# Side-chain swaps in a minibinder against a molybdopterin synthase sulfur carrier subunit

The target is the molybdopterin synthase sulfur carrier subunit from Marinagarivorans.

Target sequence: MSSIKLCFFAALSESLGVRDENYPLDSTISLDALKKALTQRGQHWQALADPSILCAINQEMAAGNPDINPNDEVAFFPPVTGG

Starting binder sequence: NRRERRRRFARKFRKLFIEEGNPEEARKYLERFAKENPEEADLLLIGLSLAASGNEEDVEEFIEWFVRRQ

Predicted starting complex, target first:
């Protein structure tokens, strides 16, 4: 079973109650599809719907809606200006 | 290489920010590193924001992640 690693930082990890997790993934999905799946988990996951949330895939900042492949790492950060 | 440059950055940034408690010098170093390594600039903006907040735990977690292989 293939997976990706999800990492959550700072105030985002606190509000979600998770620092990182393995997310099962056998085939490519888009970043938007991943975010949609995560926000459907529950009310507190709606924080990921905020367009100011920053994402990095394999430690490169994501622009637009890139693809995510099995064995990738996806990191989520709160907005840089929100402090 | 890029991995080694990240490790060197992390060591010095941690020393300035955490060990020496000098956030101003840590910020100046980060800004210089980002100028010299433009491919890192977007991620280092996150590091800069975390350092400005003063939360050492958030900064340490970012640093550890930044140097982690893949």
């Amino acid at each position: 079973m293939s997976s990706i690693k999800l990492c959550f930082f700072a105030a985002l990890s606190e509000s979600l109650g998770v620092r990182d997790e393995n997310y099962p993934l056998d085939s490519t999905i888009s970043l938007d599809a991943l975010k949609k799946a995560l926000t459907q988990r529950g009310q507190h996951w709606q924080a990921l719907a905020d367009p100011s949330i920053l994402c990095a895939i394999n430690q490169e900042m994501a622009a637009g809606n890139p693809d995510i492949n099995p064995n990738d790492e996806v990191a989520f950060f709160p907005p840089v200006t929100g402090g | 290489n890029r991995r080694e440059r990240r490790r060197r950055f992390a060591r010095k940034f941690r020393k300035l920010f955490i060990e020496e408690g000098n956030p101003e010098e840590a910020r100046k170093y980060l800004e210089r590193f980002a100028k010299e390594n433009p491919e890192e600039a977007d991620l280092l903006l996150i590091g800069l924001s975390l350092a400005a907040s003063g939360n050492e735990e958030d900064v340490e977690e970012f640093i550890e992640w930044f140097v982690r292989r893949q």

All structures and binding changes here are computed predictions, not measurements.

## E61W

The E61W mutant is predicted to bind far more weakly than the running best, which is the starting design. Glu61, in the binder's fourth helix, rests against the target's Phe9 and forms a salt bridge with its Arg19. With tryptophan there, the model cannot place the binder reliably. Losing the charge alone may matter, or the large indole ring may simply not fit.

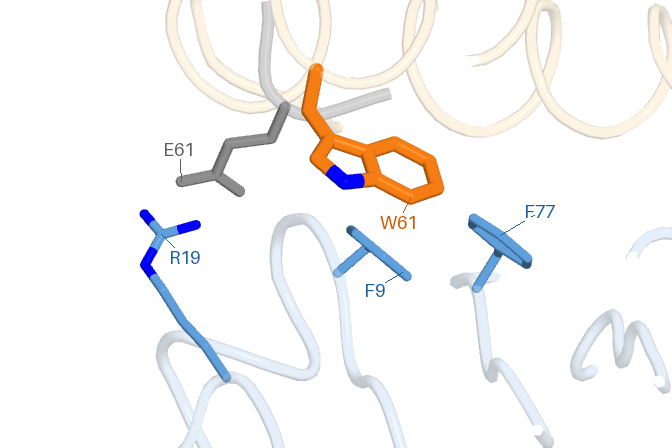
E61W beside the target's Phe9, Arg19 and Phe77, with the old side chain in gray, the new one in orange and target residues in blue. Each close-up shows one of several predicted models, with close polar atoms joined by dashes; the text follows the consensus of the predictions, so the two can differ.

## L43T

L43T leaves the predicted stability of the complex about the same, and the swap is not kept. Leu43, in the binder's third helix, lies against the target's Gln59 and Met61. The shorter threonine only grazes Met61, and the binder's Phe62 loses touch with the target's Phe77. Apparently these contacts can loosen at little cost.

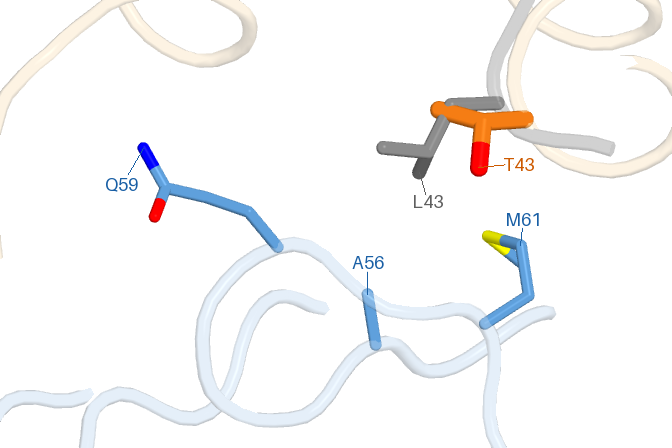
L43T with the target's Ala56, Gln59 and Met61.

## L43M+L45F+F66M

This mutant is expected to associate with the target about as readily as the running best, which stays in place. The binder's Met43 keeps leucine's contact with the target's Met61 but not with Gln59. Phe45 brushes the target's Val80, just as Leu45 does. In the fourth helix, Met66 makes a backbone hydrogen bond to Gln59, which Phe66 only skims. Each swap may be harmless, or their effects may cancel.

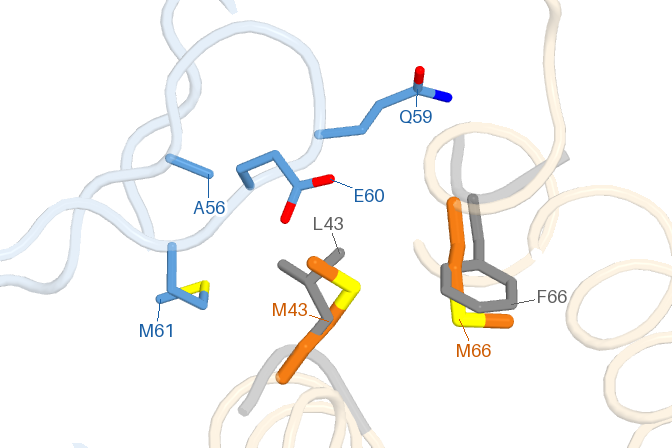
L43M and F66M with the target's Ala56, Gln59, Glu60 and Met61.

## L43G

For predicted binding, L43G is strongly detrimental. Glycine gives up leucine's packing against the target's Gln59 and keeps only a faint contact with Met61, while the binder's Phe62 parts from the target's Phe77. The tolerated threonine shows the same losses, so contacts do not explain the difference. Glycine's flexibility may weaken the third helix, or the site may need at least a small side chain.

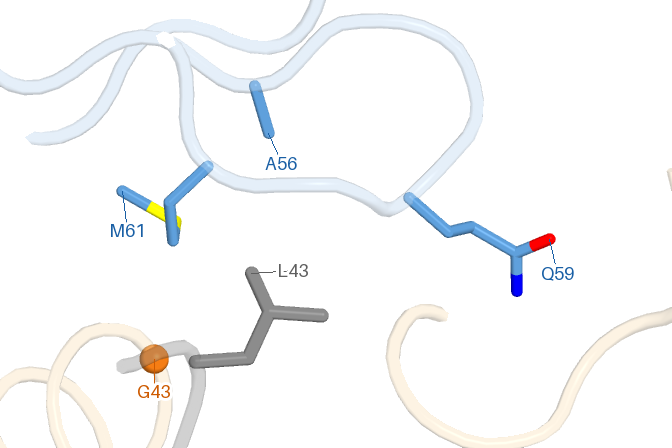
L43G with the target's Ala56, Gln59 and Met61.

## R6L

The binder bearing R6L is modelled to engage the target much less tightly than the running best does. Arg6 reaches from the binder's first helix to form a hydrogen bond with the target's Gln59. Leucine is shorter, has no polar tip and makes no lasting contact. That hydrogen bond may help hold the first helix against the target.

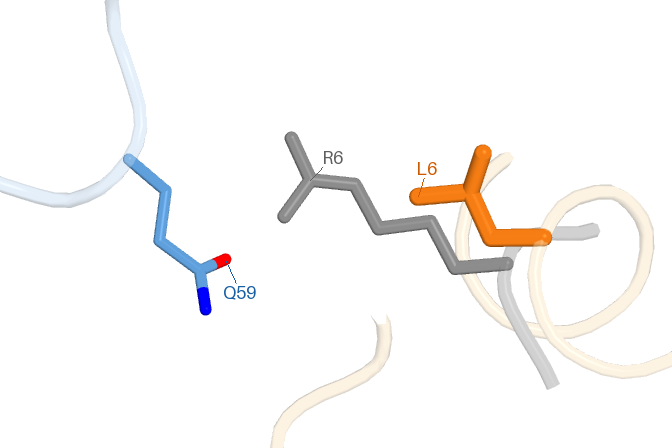
R6L with the target's Gln59.

## I46M+D58L+Q70T

Modelling suggests that with I46M+D58L+Q70T the binder loses a great deal of affinity. In its third helix, Met46 meets the same target residues as Ile46: Leu54, Met61 and Phe77. In the fourth, Leu58 keeps Asp58's contact with the target's Ala10 and removes a negative charge near Glu14. Thr70, at the binder's tail, gains a contact with the target's Gln59.

The visible loss is the salt bridge between the binder's Glu61 and the target's Arg19, but no single swap can be blamed.

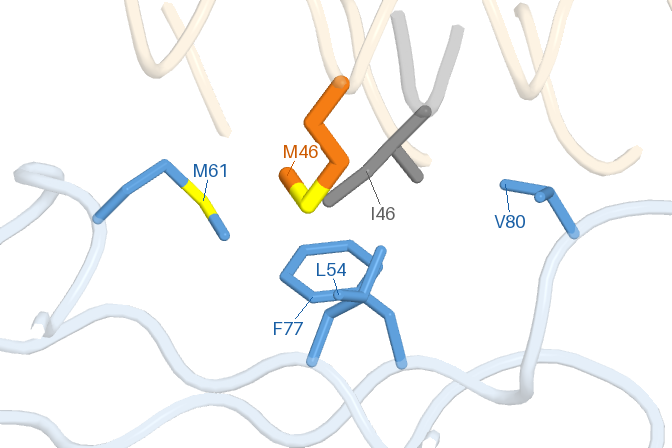
I46M with the target's Leu54, Met61, Phe77 and Val80.

## I46V

The I46V mutant and the running best are predicted to bind about equally well, so isoleucine stays. Valine, one carbon smaller, no longer reaches the target's Leu54 but still sits against Met61 and Phe77. A branched hydrophobic side chain covering those residues seems to be enough.

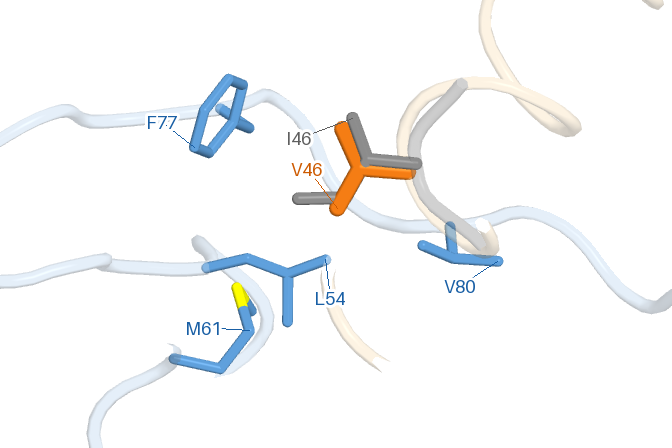
I46V with the target's Leu54, Met61, Phe77 and Val80.

## F62R

F62R greatly destabilizes the modelled complex. Phe62, in the binder's fourth helix, lies against the target's Phe77, and with arginine in its place no dependable binding arrangement emerges. A charge is probably costly in such nonpolar surroundings, and the lost ring may also support the binder's own fold.

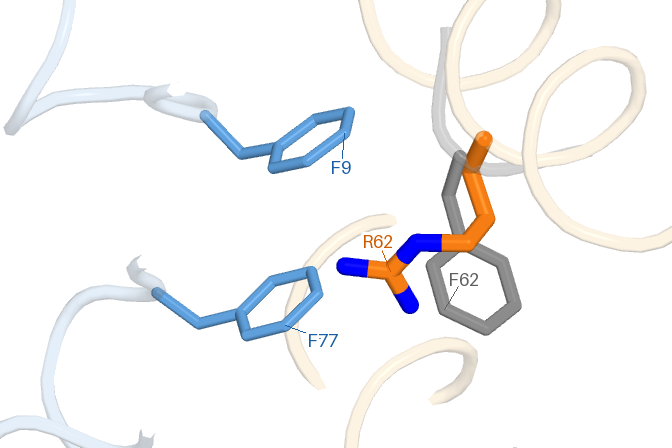
F62R with the target's Phe9 and Phe77.

## R6L+S49D+E61D

This mutant is expected to associate less readily than the running best. The binder's Leu6 again lacks the hydrogen bond to the target's Gln59. In the third helix, Asp49 keeps serine's contact with the target's Val80 and adds a hydrogen bond to Thr81. Asp61 preserves glutamate's contact with the target's Phe9 and its salt bridge to Arg19. The drop is milder than with R6L alone, so the other swaps may partly compensate.

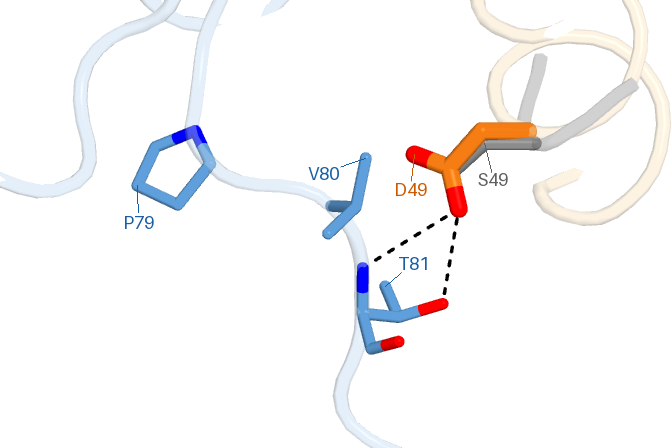
S49D with the target's Pro79, Val80 and Thr81.

## R6E

For binding to the target, R6E is predicted to be highly detrimental. Glutamate does not take over Arg6's hydrogen bond to the target's Gln59, and the salt bridge from the binder's Arg2 to the target's Glu60 also disappears. Since a nonpolar and an acidic replacement both fare poorly, arginine's reach and hydrogen-bond donors probably matter here.

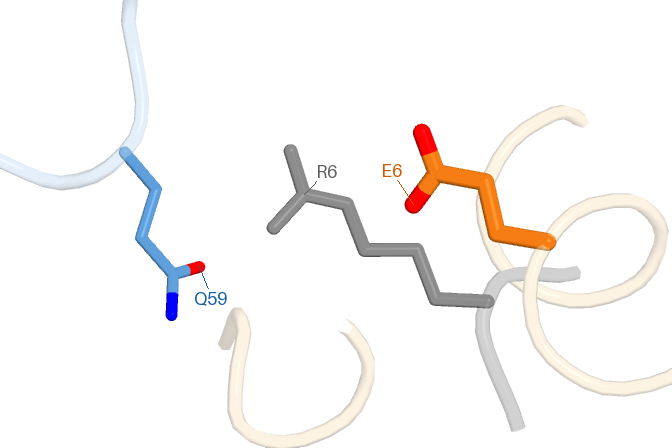
R6E with the target's Gln59.

## S49Y

The binder bearing S49Y is modelled to engage the target about as tightly as the running best does, and serine stays. Tyrosine keeps the contact with the target's Val80 and extends it to Thr81. This position seems to have room for a ring, but touching more of the target's tail brings no clear reward.

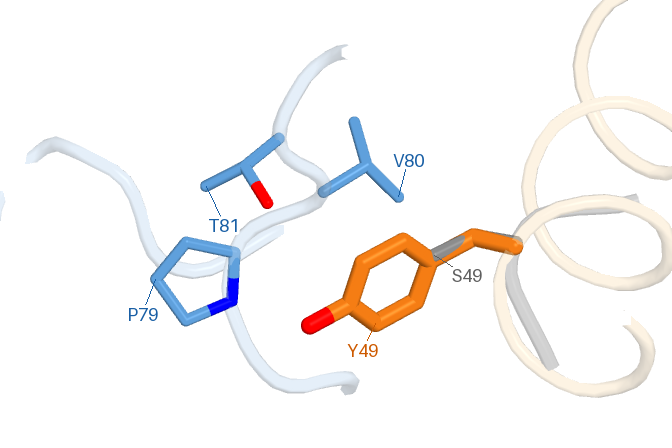
S49Y with the target's Pro79, Val80 and Thr81.

## R2Y+I46F+D58M

Modelling suggests that R2Y+I46F+D58M costs the binder much of its affinity. In the running best, Arg2 pairs with the target's Glu60, Ile46 nestles against Leu54, Met61 and Phe77, and Asp58 touches Ala10. The mutant's placement is too uncertain for new contacts to be read. Losing the salt bridge or crowding position 46 or 58 could each contribute.

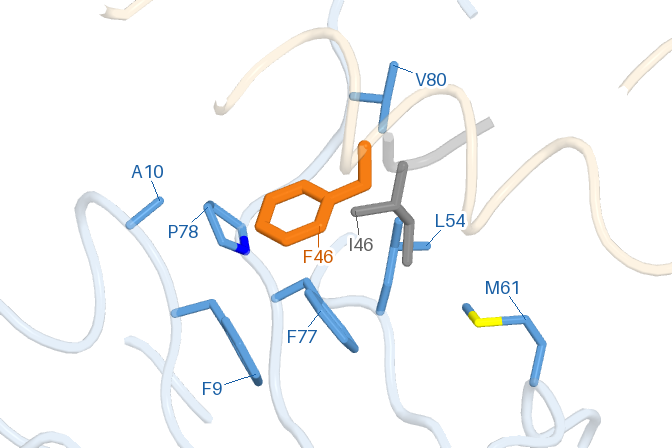
I46F with nearby target residues, including Leu54, Met61, Phe77 and Val80.

## E61H

The E61H mutant is predicted to bind more tightly and becomes the running best. Histidine gives up the salt bridge to the target's Arg19 and instead lies against both Arg19 and Phe9. Further along the binder's fourth helix, Trp65 now presses against the target's Glu73, and Arg68 gains a salt bridge with Asp20.

A compact ring may fit between the target's aromatic and guanidinium groups and let the helix settle. Tryptophan's earlier result therefore looks more like a problem of size than of lost charge.

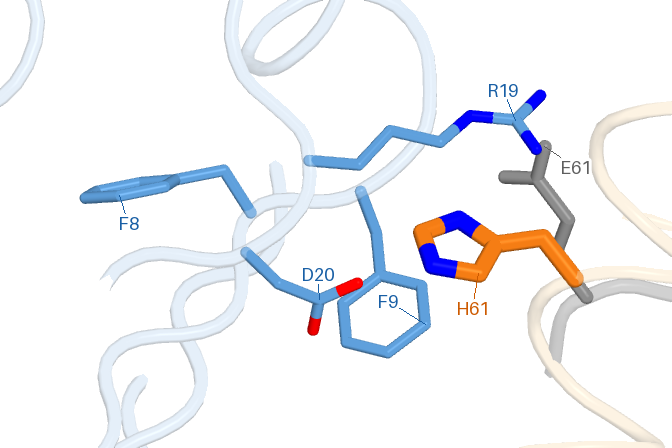
E61H with the target's Phe8, Phe9, Arg19 and Asp20.

## E4R+L50F+D58A

E4R+L50F+D58A stabilizes the predicted complex, and all three swaps join E61H in the running best. Position 4, in the binder's first helix, stays clear of the target with either residue. In the third helix, Leu50 only grazes the target's Ala10, whereas Phe50 fits against Phe9, Ala10, Phe77 and Pro78. Ala58 retains the Ala10 contact without placing an acid near the target's Glu14.

The binder's Glu57 also gains a salt bridge to the target's Arg19, while its Phe62 loses contact with Phe77. Fuller hydrophobic packing and less repulsion are both plausible causes, but this mutant cannot separate them.

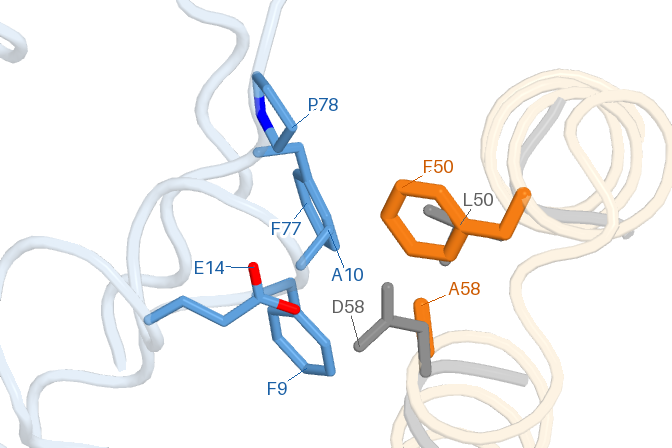
L50F and D58A with the target's Phe9, Ala10, Glu14, Phe77 and Pro78.

## F50L+E57H+Q70M

This mutant is expected to associate less readily than the running best, so it is set aside. Leucine at binder position 50 gives up the ring's broad packing and just brushes the target's Ala10. His57 loses glutamate's salt bridge to the target's Arg19, along with its unfavorable closeness to Glu14. Met70, like Gln70, skims the target's Gln59.

The binder's Phe62 regains Phe77, apparently without making up the loss. The result fits a role for Phe50, Glu57 or both.

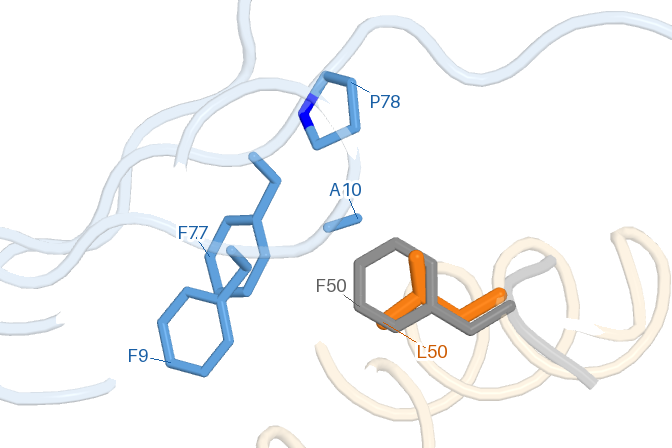
F50L with the target's Phe9, Ala10, Phe77 and Pro78.

## H61E

For predicted binding, H61E is detrimental, and histidine stays. The restored glutamate touches the target's Phe9 and Arg19, as histidine does, and re-forms the Arg19 salt bridge. Contacts alone thus do not explain the drop. Histidine is now preferred in two backgrounds, which suggests that its flat ring suits this site better than a charge pair does.

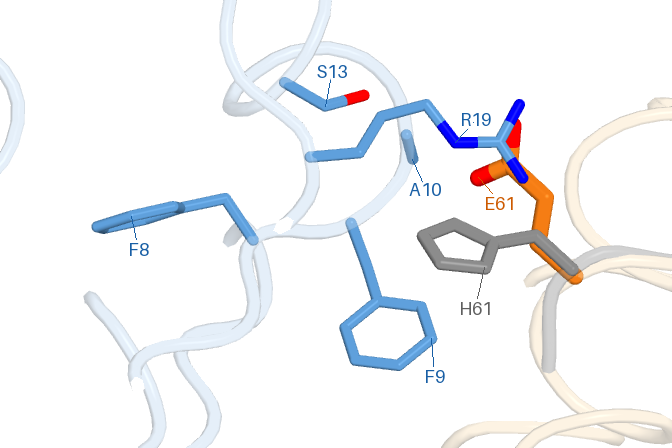
H61E with nearby target residues, including Phe9, Ala10 and Arg19.

## E64I

The binder bearing E64I is modelled to engage the target about as tightly as the running best does, so the swap is not adopted. Neither glutamate nor isoleucine at this fourth-helix position makes a persistent target contact. The added hydrophobic surface seems to have nothing on the target to cover.

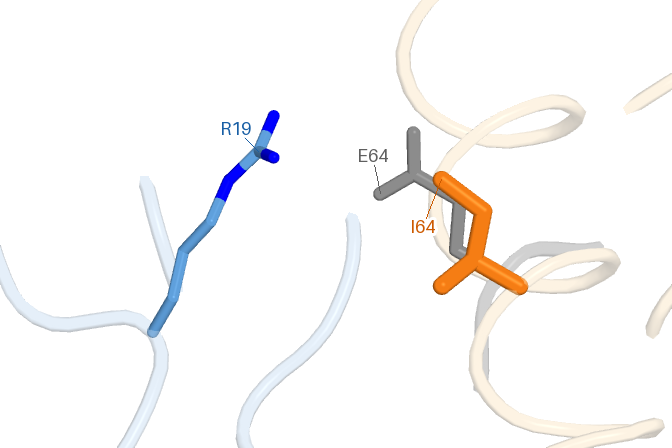
E64I with the target's Arg19.

## G47L

Modelling suggests that with G47L the binder gains affinity, and this mutant becomes the running best. Neither residue at this third-helix position contacts the target steadily, but the binder's Phe62 returns to the target's Phe77. That contact has not tracked earlier outcomes, so it is at best a partial explanation. Leucine favors a helix much more than glycine does, and may brace the binder from within.

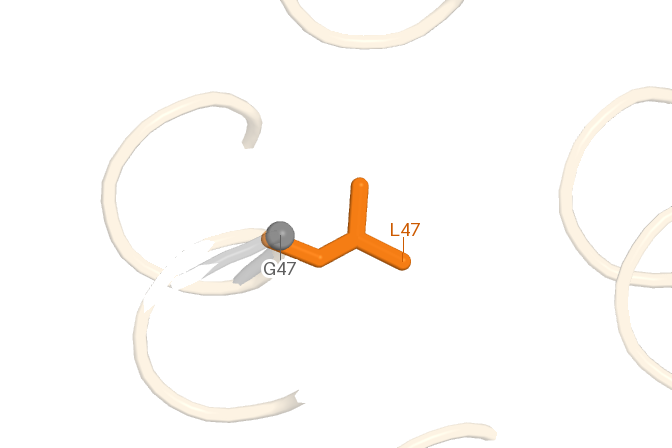
G47L, with no target residue close enough to be drawn.

## K12L

The K12L mutant and the running best are predicted to bind about the same, so lysine stays. Position 12, in the binder's first helix, makes no lasting target contact with either side chain. Its charge appears to matter little to the interface.

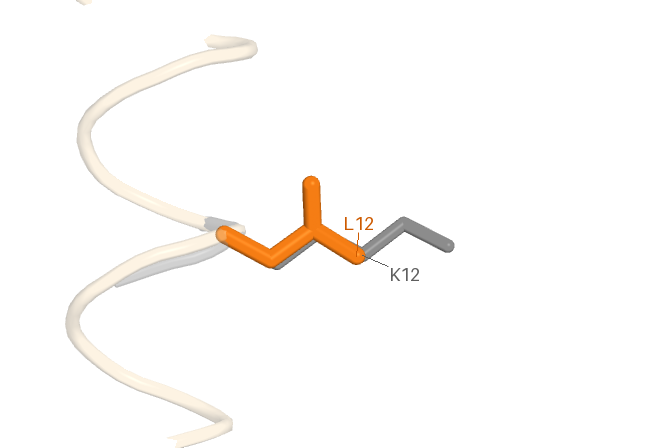
K12L, with no target residue close enough to be drawn.

## The overall best design

The overall best carries E4R+G47L+L50F+D58A+E61H. It is predicted to bind far better than the starting design, with a confidently modelled interface.

Final binder sequence: NRRRRRRRFARKFRKLFIEEGNPEEARKYLERFAKENPEEADLLLILLSFAASGNEEAVEHFIEWFVRRQ

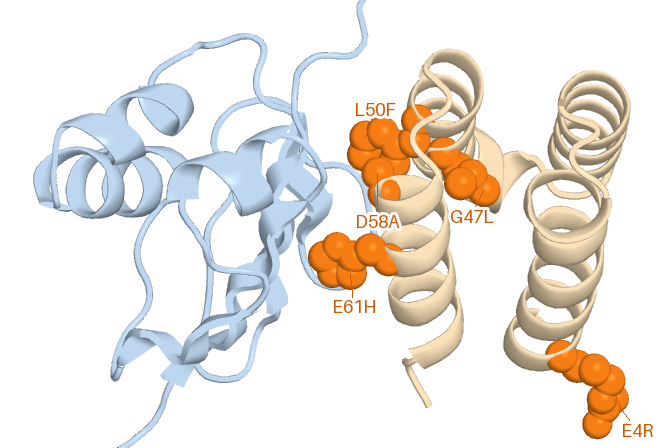
The whole final complex, with the target in pale blue, the binder in pale orange and the side chains that differ from the start as orange spheres.

## What this target wants from a binder

The predictions favor hydrophobic cover for the target's Phe9, Ala10, Leu54, Met61, Phe77 and Pro78. The binder supplies it through a branched side chain at 46, where isoleucine or valine serves, and the rings of Phe50, Phe62 and Trp65. Phe50 and the small, uncharged Ala58 are favored as part of a group of swaps. Trp65, which also forms hydrogen bonds with the target's Gln59 and Glu73, is never varied, so its importance is inferred from contacts alone.

Around that patch, the predictions favor binder arginine at 6 for the target's Gln59, and histidine at 61 against its Phe9 and Arg19. The binder's Glu57 and Arg68 form salt bridges with the target's Arg19 and Asp20, though neither is tested alone. Away from direct contact, leucine is preferred to glycine at binder position 47.

The predictions disfavor glycine at binder position 43, leucine or glutamate at 6, tryptophan at 61 and arginine at 62. Larger hydrophobic residues at 46 and 58 appear only in combinations that fare poorly, so they call for caution. Tyrosine at 49, isoleucine at 64 and leucine at 12 bring no clear predicted gain.